Client: The target is elongation factor Tu from Pelagibius, possibly just one domain of it: MPQPTPDIEAEIRFLPTEEGGKNIPCRSGYFPNHDFGLPGSLNDARHSFPDVEEVRPGDTVRSEMTFLAPELQRGRLYEGFDFTVQEGNWIVGYGRVTKVLNPDLLQPVG
The starting binder is a 124-residue nanobody: QVQLQESGGGLVQAGGSLRLSCTVSGRIDRFSRLGWFRQAAGKGREFVAAMLGIGDFTYHTDSVKGRFTISKDSAKNTMYLQMNSLKPEDTAVYYCAHGRIRGGGFTEENVDNWGQGTQVTVSS

In silico complex, binder last:
Amino acid sequence: MPQPTPDIEAEIRFLPTEEGGKNIPCRSGYFPNHDFGLPGSLNDARHSFPDVEEVRPGDTVRSEMTFLAPELQRGRLYEGFDFTVQEGNWIVGYGRVTKVLNPDLLQPVG
Amino acid sequence: QVQLQESGGGLVQAGGSLRLSCTVSGRIDRFSRLGWFRQAAGKGREFVAAMLGIGDFTYHTDSVKGRFTISKDSAKNTMYLQMNSLKPEDTAVYYCAHGRIRGGGFTEENVDNWGQGTQVTVSS
Repeated sequence: MPQPTPDIEAEIRFLPTEEGGKNIPCRSGYFPNHDFGLPGSLNDARHSFPDVEEVRPGDTVRSEMTFLAPELQRGRLYEGFDFTVQEGNWIVGYGRVTKVLNPDLLQPVG
Repeated sequence: QVQLQESGGGLVQAGGSLRLSCTVSGRIDRFSRLGWFRQAAGKGREFVAAMLGIGDFTYHTDSVKGRFTISKDSAKNTMYLQMNSLKPEDTAVYYCAHGRIRGGGFTEENVDNWGQGTQVTVSS
């Protein structure tokens, strides 16, 4: 089956282990929580890291992200949108949207 | 409560360099972002550069990319903006800014704390 088209592209910086980040690497298919600013809500999304086989703590990587519930982000996203990458309450990295690939999620201009 | 104090502004010739400093006091954690904004006469404050979290992830607005560099000295609780190849259009009051990362770009509307500003004037 072809892979679903990602919803967004983002730049992700994973915290180094010594700064409280993960102790182990991750790979495409990593499916953490994110804080996109919806009140009381973290949002799950699957990462694909097309440029690398493995992402280590401290890396900055390009990610193609697919939301579990993309309807929650409808009309909200834009290039330069900052978010956290989390496993529960544990912050493991930061992200910045670089492209909105699913046009339903794109914030209207006016 | 976060308090911010800028320094390092001044008058500089086009093509010159300045380094702005922002001394930060109060609680900064992994949910914070720090950055620089600027306000030219008669305009709103515009984003210049940010660092997310405890300082490893930075980005800059396109018009300063490659010329300005945001950095930090965590031991001194100080953030810097190194400004090279300055142009007259960089003339503005520069503000240090702090806000929580809560979804969305770092914009004037979602800054939680501002510094008082420092004037940068670039003459041709």
Where does it sit?

Consultant: On a site made mostly of strands. Every structure and binding effect here is a computer prediction, not a measurement. Numbering is sequential along each chain, with no antibody scheme.

In CDR1, R30 makes a backbone hydrogen bond to target Y94, and F31 rests on target I91. In CDR2, F57 lies across target E11, R13, Y94, G95 and R96. All three loops meet at target D82, which forms a salt bridge with binder R33 and hydrogen bonds with binder Y59 and G104. Each mutant is compared with the parent, the best design so far.

Client: What does Y59H do in CDR2?

Consultant: Predicted affinity falls sharply. Y59 hydrogen bonds to target D82 and lies against both D82 and R96, whereas the mutant has no reliable pose. The shorter histidine may not replace those contacts in this parent's loop.

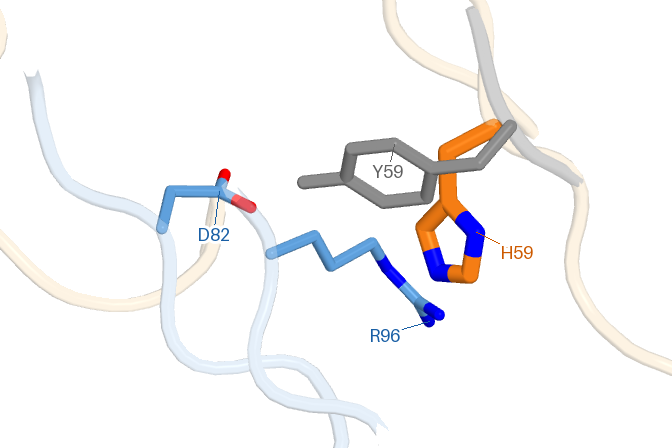
Y59H is overlaid on the parent's pose near target D82 and R96, with the old side chain gray, the new one orange and target residues blue. Only one of the repeated predictions is pictured each time, with dashes for its possible hydrogen bonds; the description keeps to bonds found in a majority of the models.

Client: And Y59N with I101L in CDR3?

Consultant: That mutant comes out far behind in the prediction and cannot be placed with confidence. Asparagine removes the ring at 59, while leucine rearranges a side chain that fits against target D82, F83, T84 and Y94. Either could be responsible.

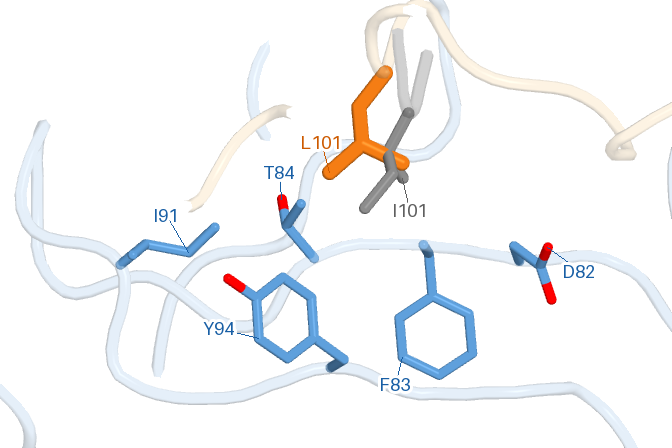
I101L is overlaid on the parent's pose beside target D82, F83, T84 and Y94.

Client: What about one substitution in each loop: R30Q, F57L and G105A?

Consultant: Predicted affinity falls a long way. In the parent, the backbones of R30 and G105 bond to target Y94 and Y78 respectively, and F57 covers a broad patch. Losing that ring is a plausible cause, but the model is uncertain and the three effects cannot be separated.

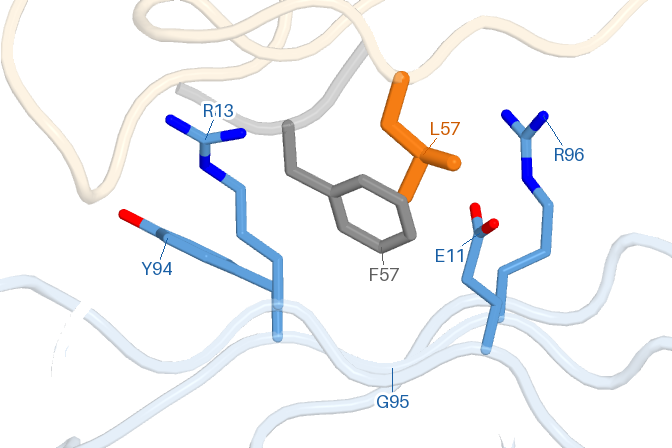
F57L is shown among target E11, R13, Y94, G95 and R96.

Client: How does F57S fare alone?

Consultant: It comes out far behind in the prediction, with no settled pose. Serine is probably too small and polar to replace a ring lying across target Y94, G95 and the long side chains of E11, R13 and R96. Even charged residues offer hydrocarbon stems for packing.

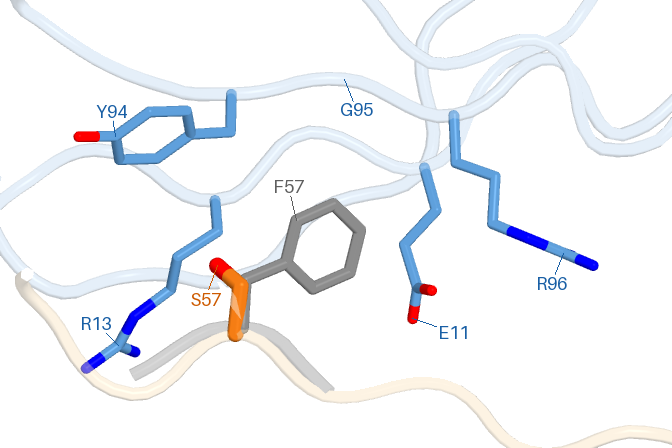
F57S is superimposed on the parent's pose against target R13, Y94 and R96.

Client: Suppose F57Y comes with I101V?

Consultant: Predicted affinity falls steeply, and no trustworthy pose emerges. Tyrosine adds a hydroxyl that the patch around target E11 must accommodate, and valine trims a carbon from the side chain touching target T84 and Y94. Either might spoil the fit.

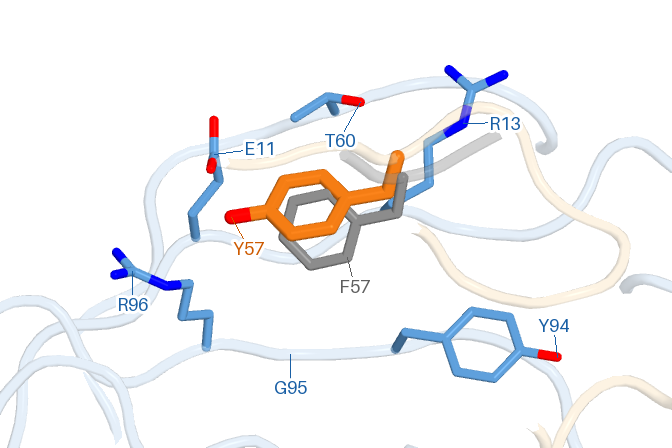
F57Y is laid over the parent's pose near target E11, R13, T60 and Y94.

Client: What happens with F57L plus G103L in CDR3?

Consultant: The pair lands far behind in the prediction, without a dependable structure. Besides removing the ring at 57, it enlarges a glycine that only grazes target D35, F36, G37, F81 and D82. Lost packing and new crowding are both possible.

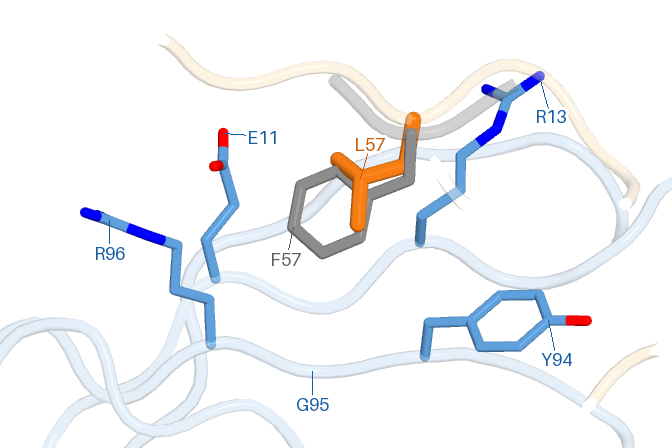
F57L is overlaid on the parent's pose by target E11, R13, Y94 and R96.

Client: And G103L with D56G in CDR2?

Consultant: Again there is a large fall in predicted affinity. Glycine cannot keep the salt bridge from D56 to target R13, and the mutant's placement is unresolved. Both mutants carrying G103L fare badly, but neither isolates it.

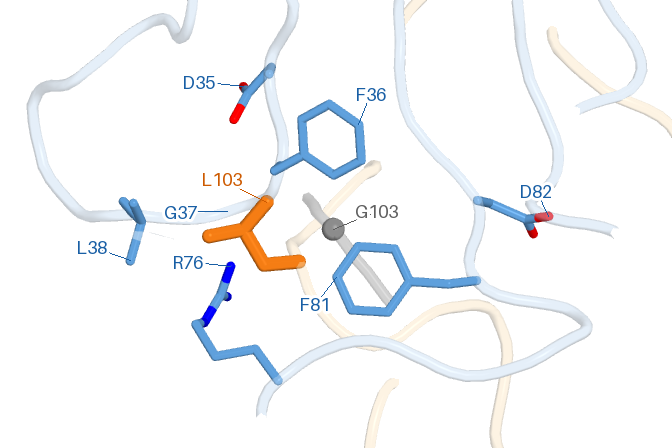
G103L is set on the parent's pose among target F36, G37, F81 and D82.

Client: What do R30K and F31Y do in CDR1?

Consultant: Predicted affinity rises, and this mutant becomes the parent. K30 keeps the backbone bond to target Y94 and adds contact with I91. Y31 still rests on target I91, but also touches T84 and hydrogen bonds to D35 and Q86. Reaching those polar groups may explain the gain, though the lysine could contribute.

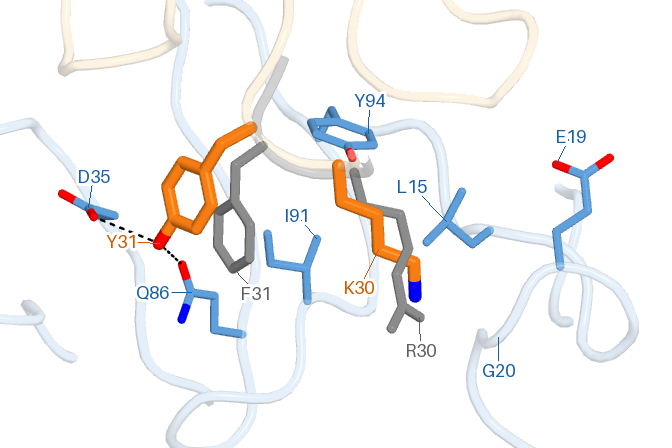
R30K and F31Y are shown with target D35, Q86, I91 and Y94.

Client: How about G105T in CDR3?

Consultant: It comes out behind in the prediction. T105 retains the backbone bond to target Y78, leans on that residue and bonds to the backbone of target G80. Binder K30 also gains a bond to the backbone of target G20. These added contacts do not explain the loss; perhaps the loop prefers glycine's flexibility.

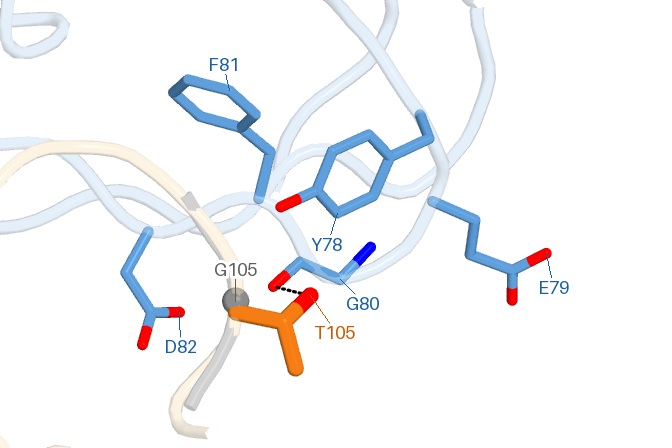
G105T appears beside target Y78, G80 and D82.

Client: What of Y31N together with L52H in CDR2?

Consultant: Predicted affinity falls heavily, leaving no credible pose. Asparagine may be too short to reach target D35 and Q86 as Y31 does. Histidine, meanwhile, puts a polar ring where L52 nestles against target D82 and Y94. Their shares of the loss are unknown.

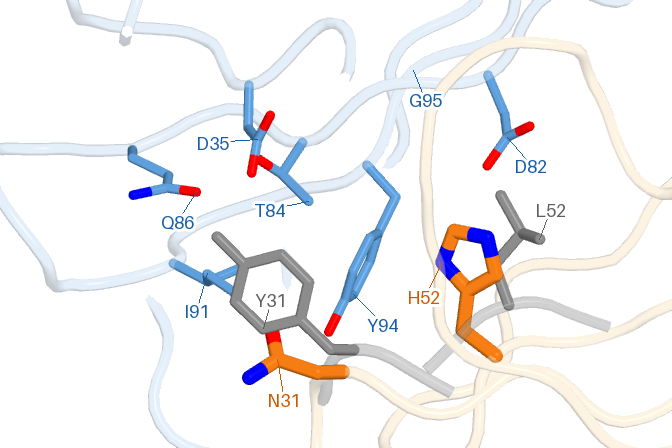
Y31N and L52H are shown near target D35, D82, Q86 and Y94.

Client: And G53S, D56R and R102Y, across CDR2 and CDR3?

Consultant: That combination comes out far behind in the prediction, and its pose is uncertain. In the parent, G53 only brushes target Y94, and R102 skims target F36 and G37. D56R places a positive charge where aspartate pairs with target R13, so repulsion is a reasonable but unproven explanation.

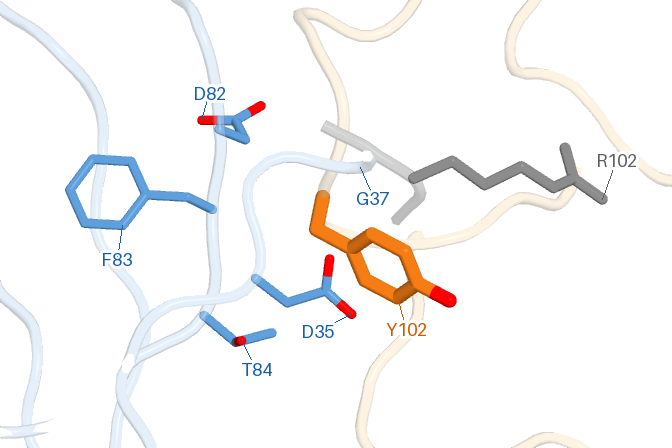
R102Y is drawn with target D35, G37, D82 and T84.

Client: What if CDR2 takes L52M, T58P and Y59H together?

Consultant: The mutant comes out ahead in the prediction, so all three carry forward. M52 stays on target Y94 and H59 on target R96, both giving up contact with target D82. P58 lightly touches target R96, where threonine has no steady contact. Binder K30 gains bonds to the backbones of target G20 and I91.

Y59H alone is very costly in the starting design, so context appears to matter. Proline restricts the backbone and might shape the loop to suit histidine, but no single substitution can take the credit.

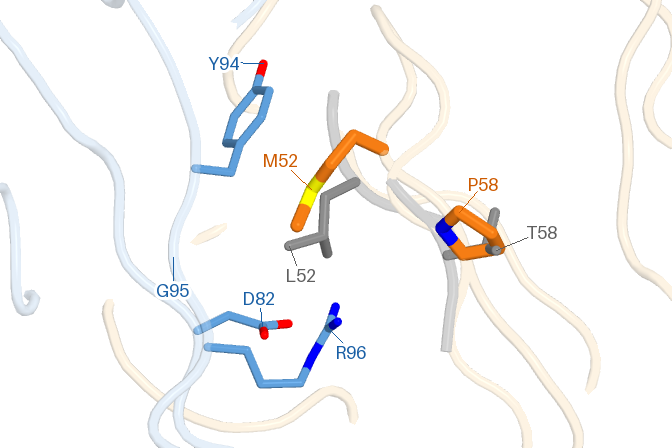
L52M and T58P are shown alongside target D82, Y94, G95 and R96.

Client: What does the reversion Y31F do?

Consultant: Predicted affinity falls. The ring remains on target I91 but loses the T84 contact and the hydrogen bonds to D35 and Q86. Binder K30 also loses its contact with target L15 and its bonds to G20 and I91, although binder M52 regains target D82. Since only a hydroxyl is removed, this supports a role for polar bonding at 31.

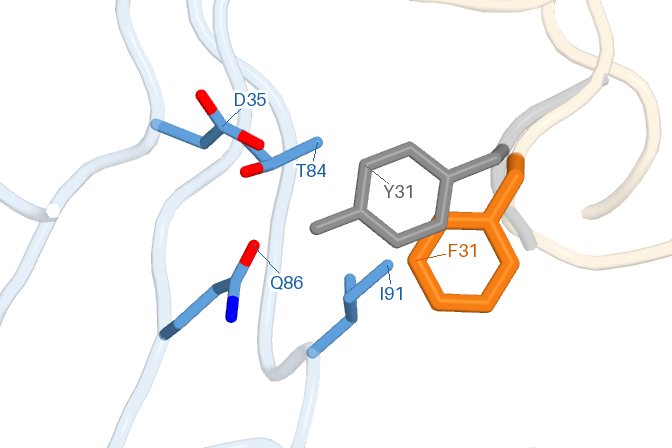
Y31F is shown facing target D35, T84, Q86 and I91.

Client: And Y31R?

Consultant: With arginine, predicted affinity rises, giving a new parent. R31 keeps the bond to target Q86 and the contact with I91, loses T84, and forms a salt bridge with D35. Its long stem and charged tip probably suit a hydrophobic residue lying near an acid. Binder K30 also settles against target G20, and binder I54 gains a backbone bond to target Y94.

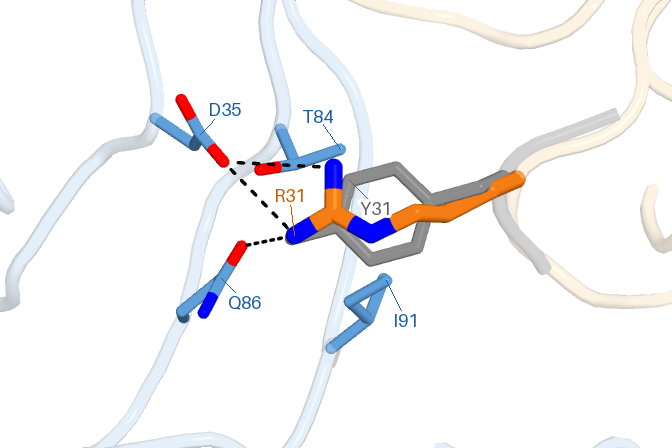
Y31R is shown facing target D35, T84, Q86 and I91.

Client: How does G104S in CDR3 compare?

Consultant: It comes out behind the parent in the prediction. Glycine and serine make the same backbone-to-backbone hydrogen bond with target D82, so the contacts offer no explanation. A side chain here may strain the loop.

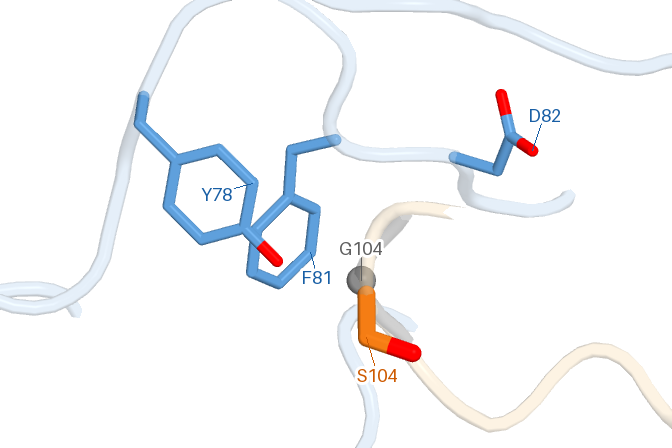
G104S appears next to target Y78, F81 and D82.

Client: And G103D, next door?

Consultant: Predicted affinity falls. D103 trades glycine's faint contacts with target F36, G37, F81 and D82 for a salt bridge to target R76, and binder M52 picks up target D82. The bridge may not repay the cost of stripping water from a charge or restricting the backbone.

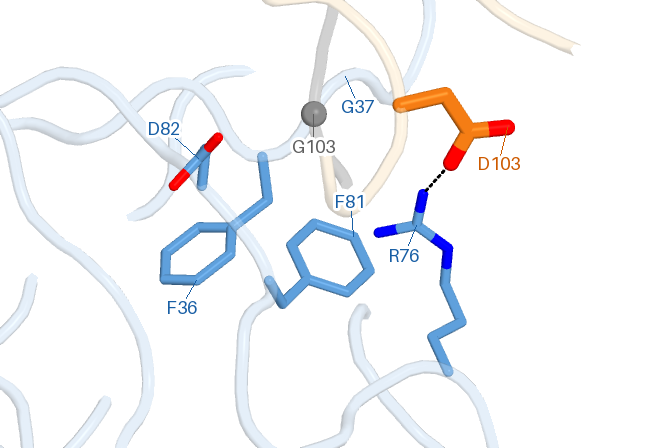
G103D is drawn among target F36, G37, R76 and D82.

Client: What about F57Y with H59Y?

Consultant: This mutant comes out far behind in the prediction. Y57 hydrogen bonds to the side chain and backbone of target E11 but no longer packs against E11, G95 or R96. Y59 keeps target R96 and restores the bond to D82, which binder M52 also touches. Binder K30 stops resting on target G20, and binder I54 loses its bond to target Y94. The new bonds may come at the expense of overall fit.

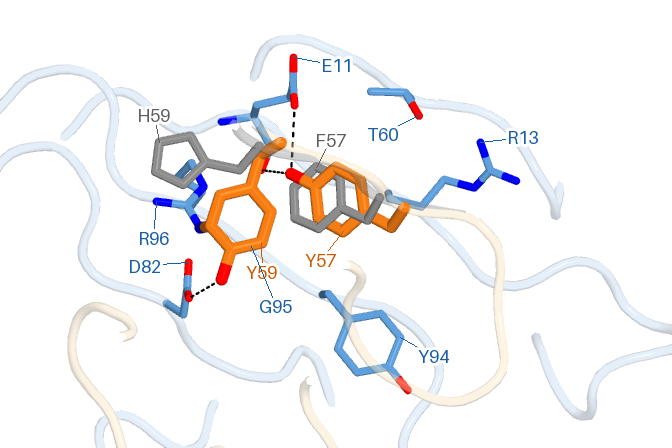
F57Y and H59Y are shown with target E11, R13, D82, Y94 and R96.

Client: And F57Y with I101M?

Consultant: Here too predicted affinity falls. Y57 bonds to target E11 but loses G95 and R96, and the bond from binder I54 to target Y94 disappears. M101 adds target D82 and F83 to isoleucine's contacts with T84 and Y94. The recurring pattern suggests that the hydroxyl displaces the ring, though F57Y never appears alone.

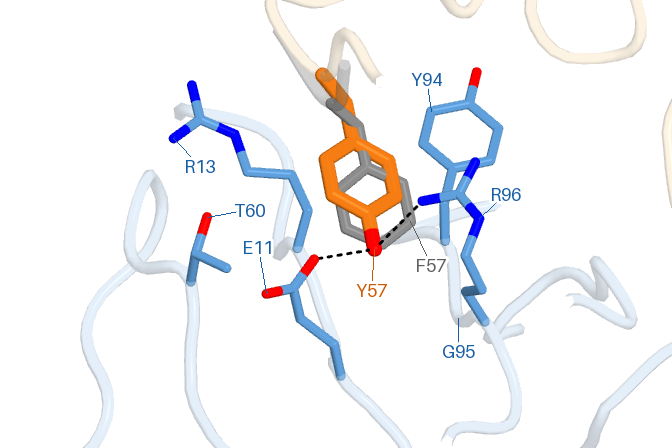
F57Y is shown beside target E11, R13, Y94, G95 and R96.

Client: Which design is best overall?

Consultant: The one carrying R30K, F31R, L52M, T58P and Y59H relative to the start. It comes out far ahead of the start in the prediction, with a confidently modelled interface: QVQLQESGGGLVQAGGSLRLSCTVSGRIDKRSRLGWFRQAAGKGREFVAAMMGIGDFPHHTDSVKGRFTISKDSAKNTMYLQMNSLKPEDTAVYYCAHGRIRGGGFTEENVDNWGQGTQVTVSS

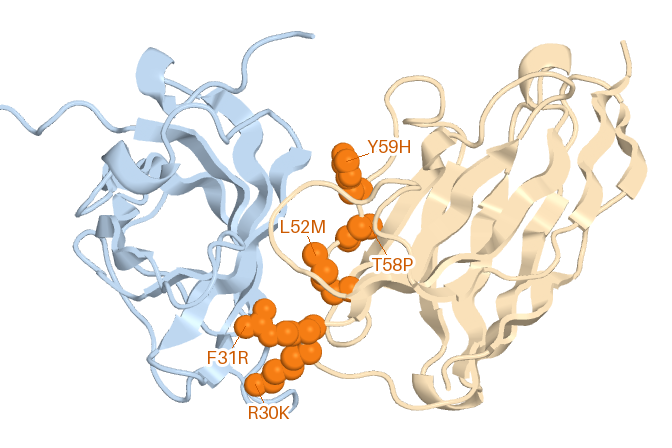
The whole final complex shows the target in pale blue and the binder in pale orange, with side chains that differ from the start as orange spheres.

Client: So what does this target want from a binder?

Consultant: In CDR1, the predictions favor a long hydrogen bond donor at 31 that lies on target I91 and reaches D35 and Q86: arginine first, then tyrosine, then phenylalanine. Binder K30 touches target L15, G20 and I91, while binder R33 pairs with target D82, though neither is tested alone.

In CDR2, they favor phenylalanine at 57, spanning target E11, R13, Y94, G95 and R96. Binder M52, P58 and H59 are supported only as a set. The backbones of binder I54, G55 and D56 bond to target Y94, E19 and R13 respectively.

In CDR3, they favor keeping hydrophobic I101 against target T84 and Y94, and glycines at 103 to 105, where the backbone bonds to target D82 and Y78.

They argue against shrinking F57, adding side chains to those glycines and, less certainly, placing a hydroxyl at 57 or a positive charge at 56. An extra hydrogen bond or salt bridge does not by itself raise predicted affinity; it seems to help when the surrounding fit is preserved.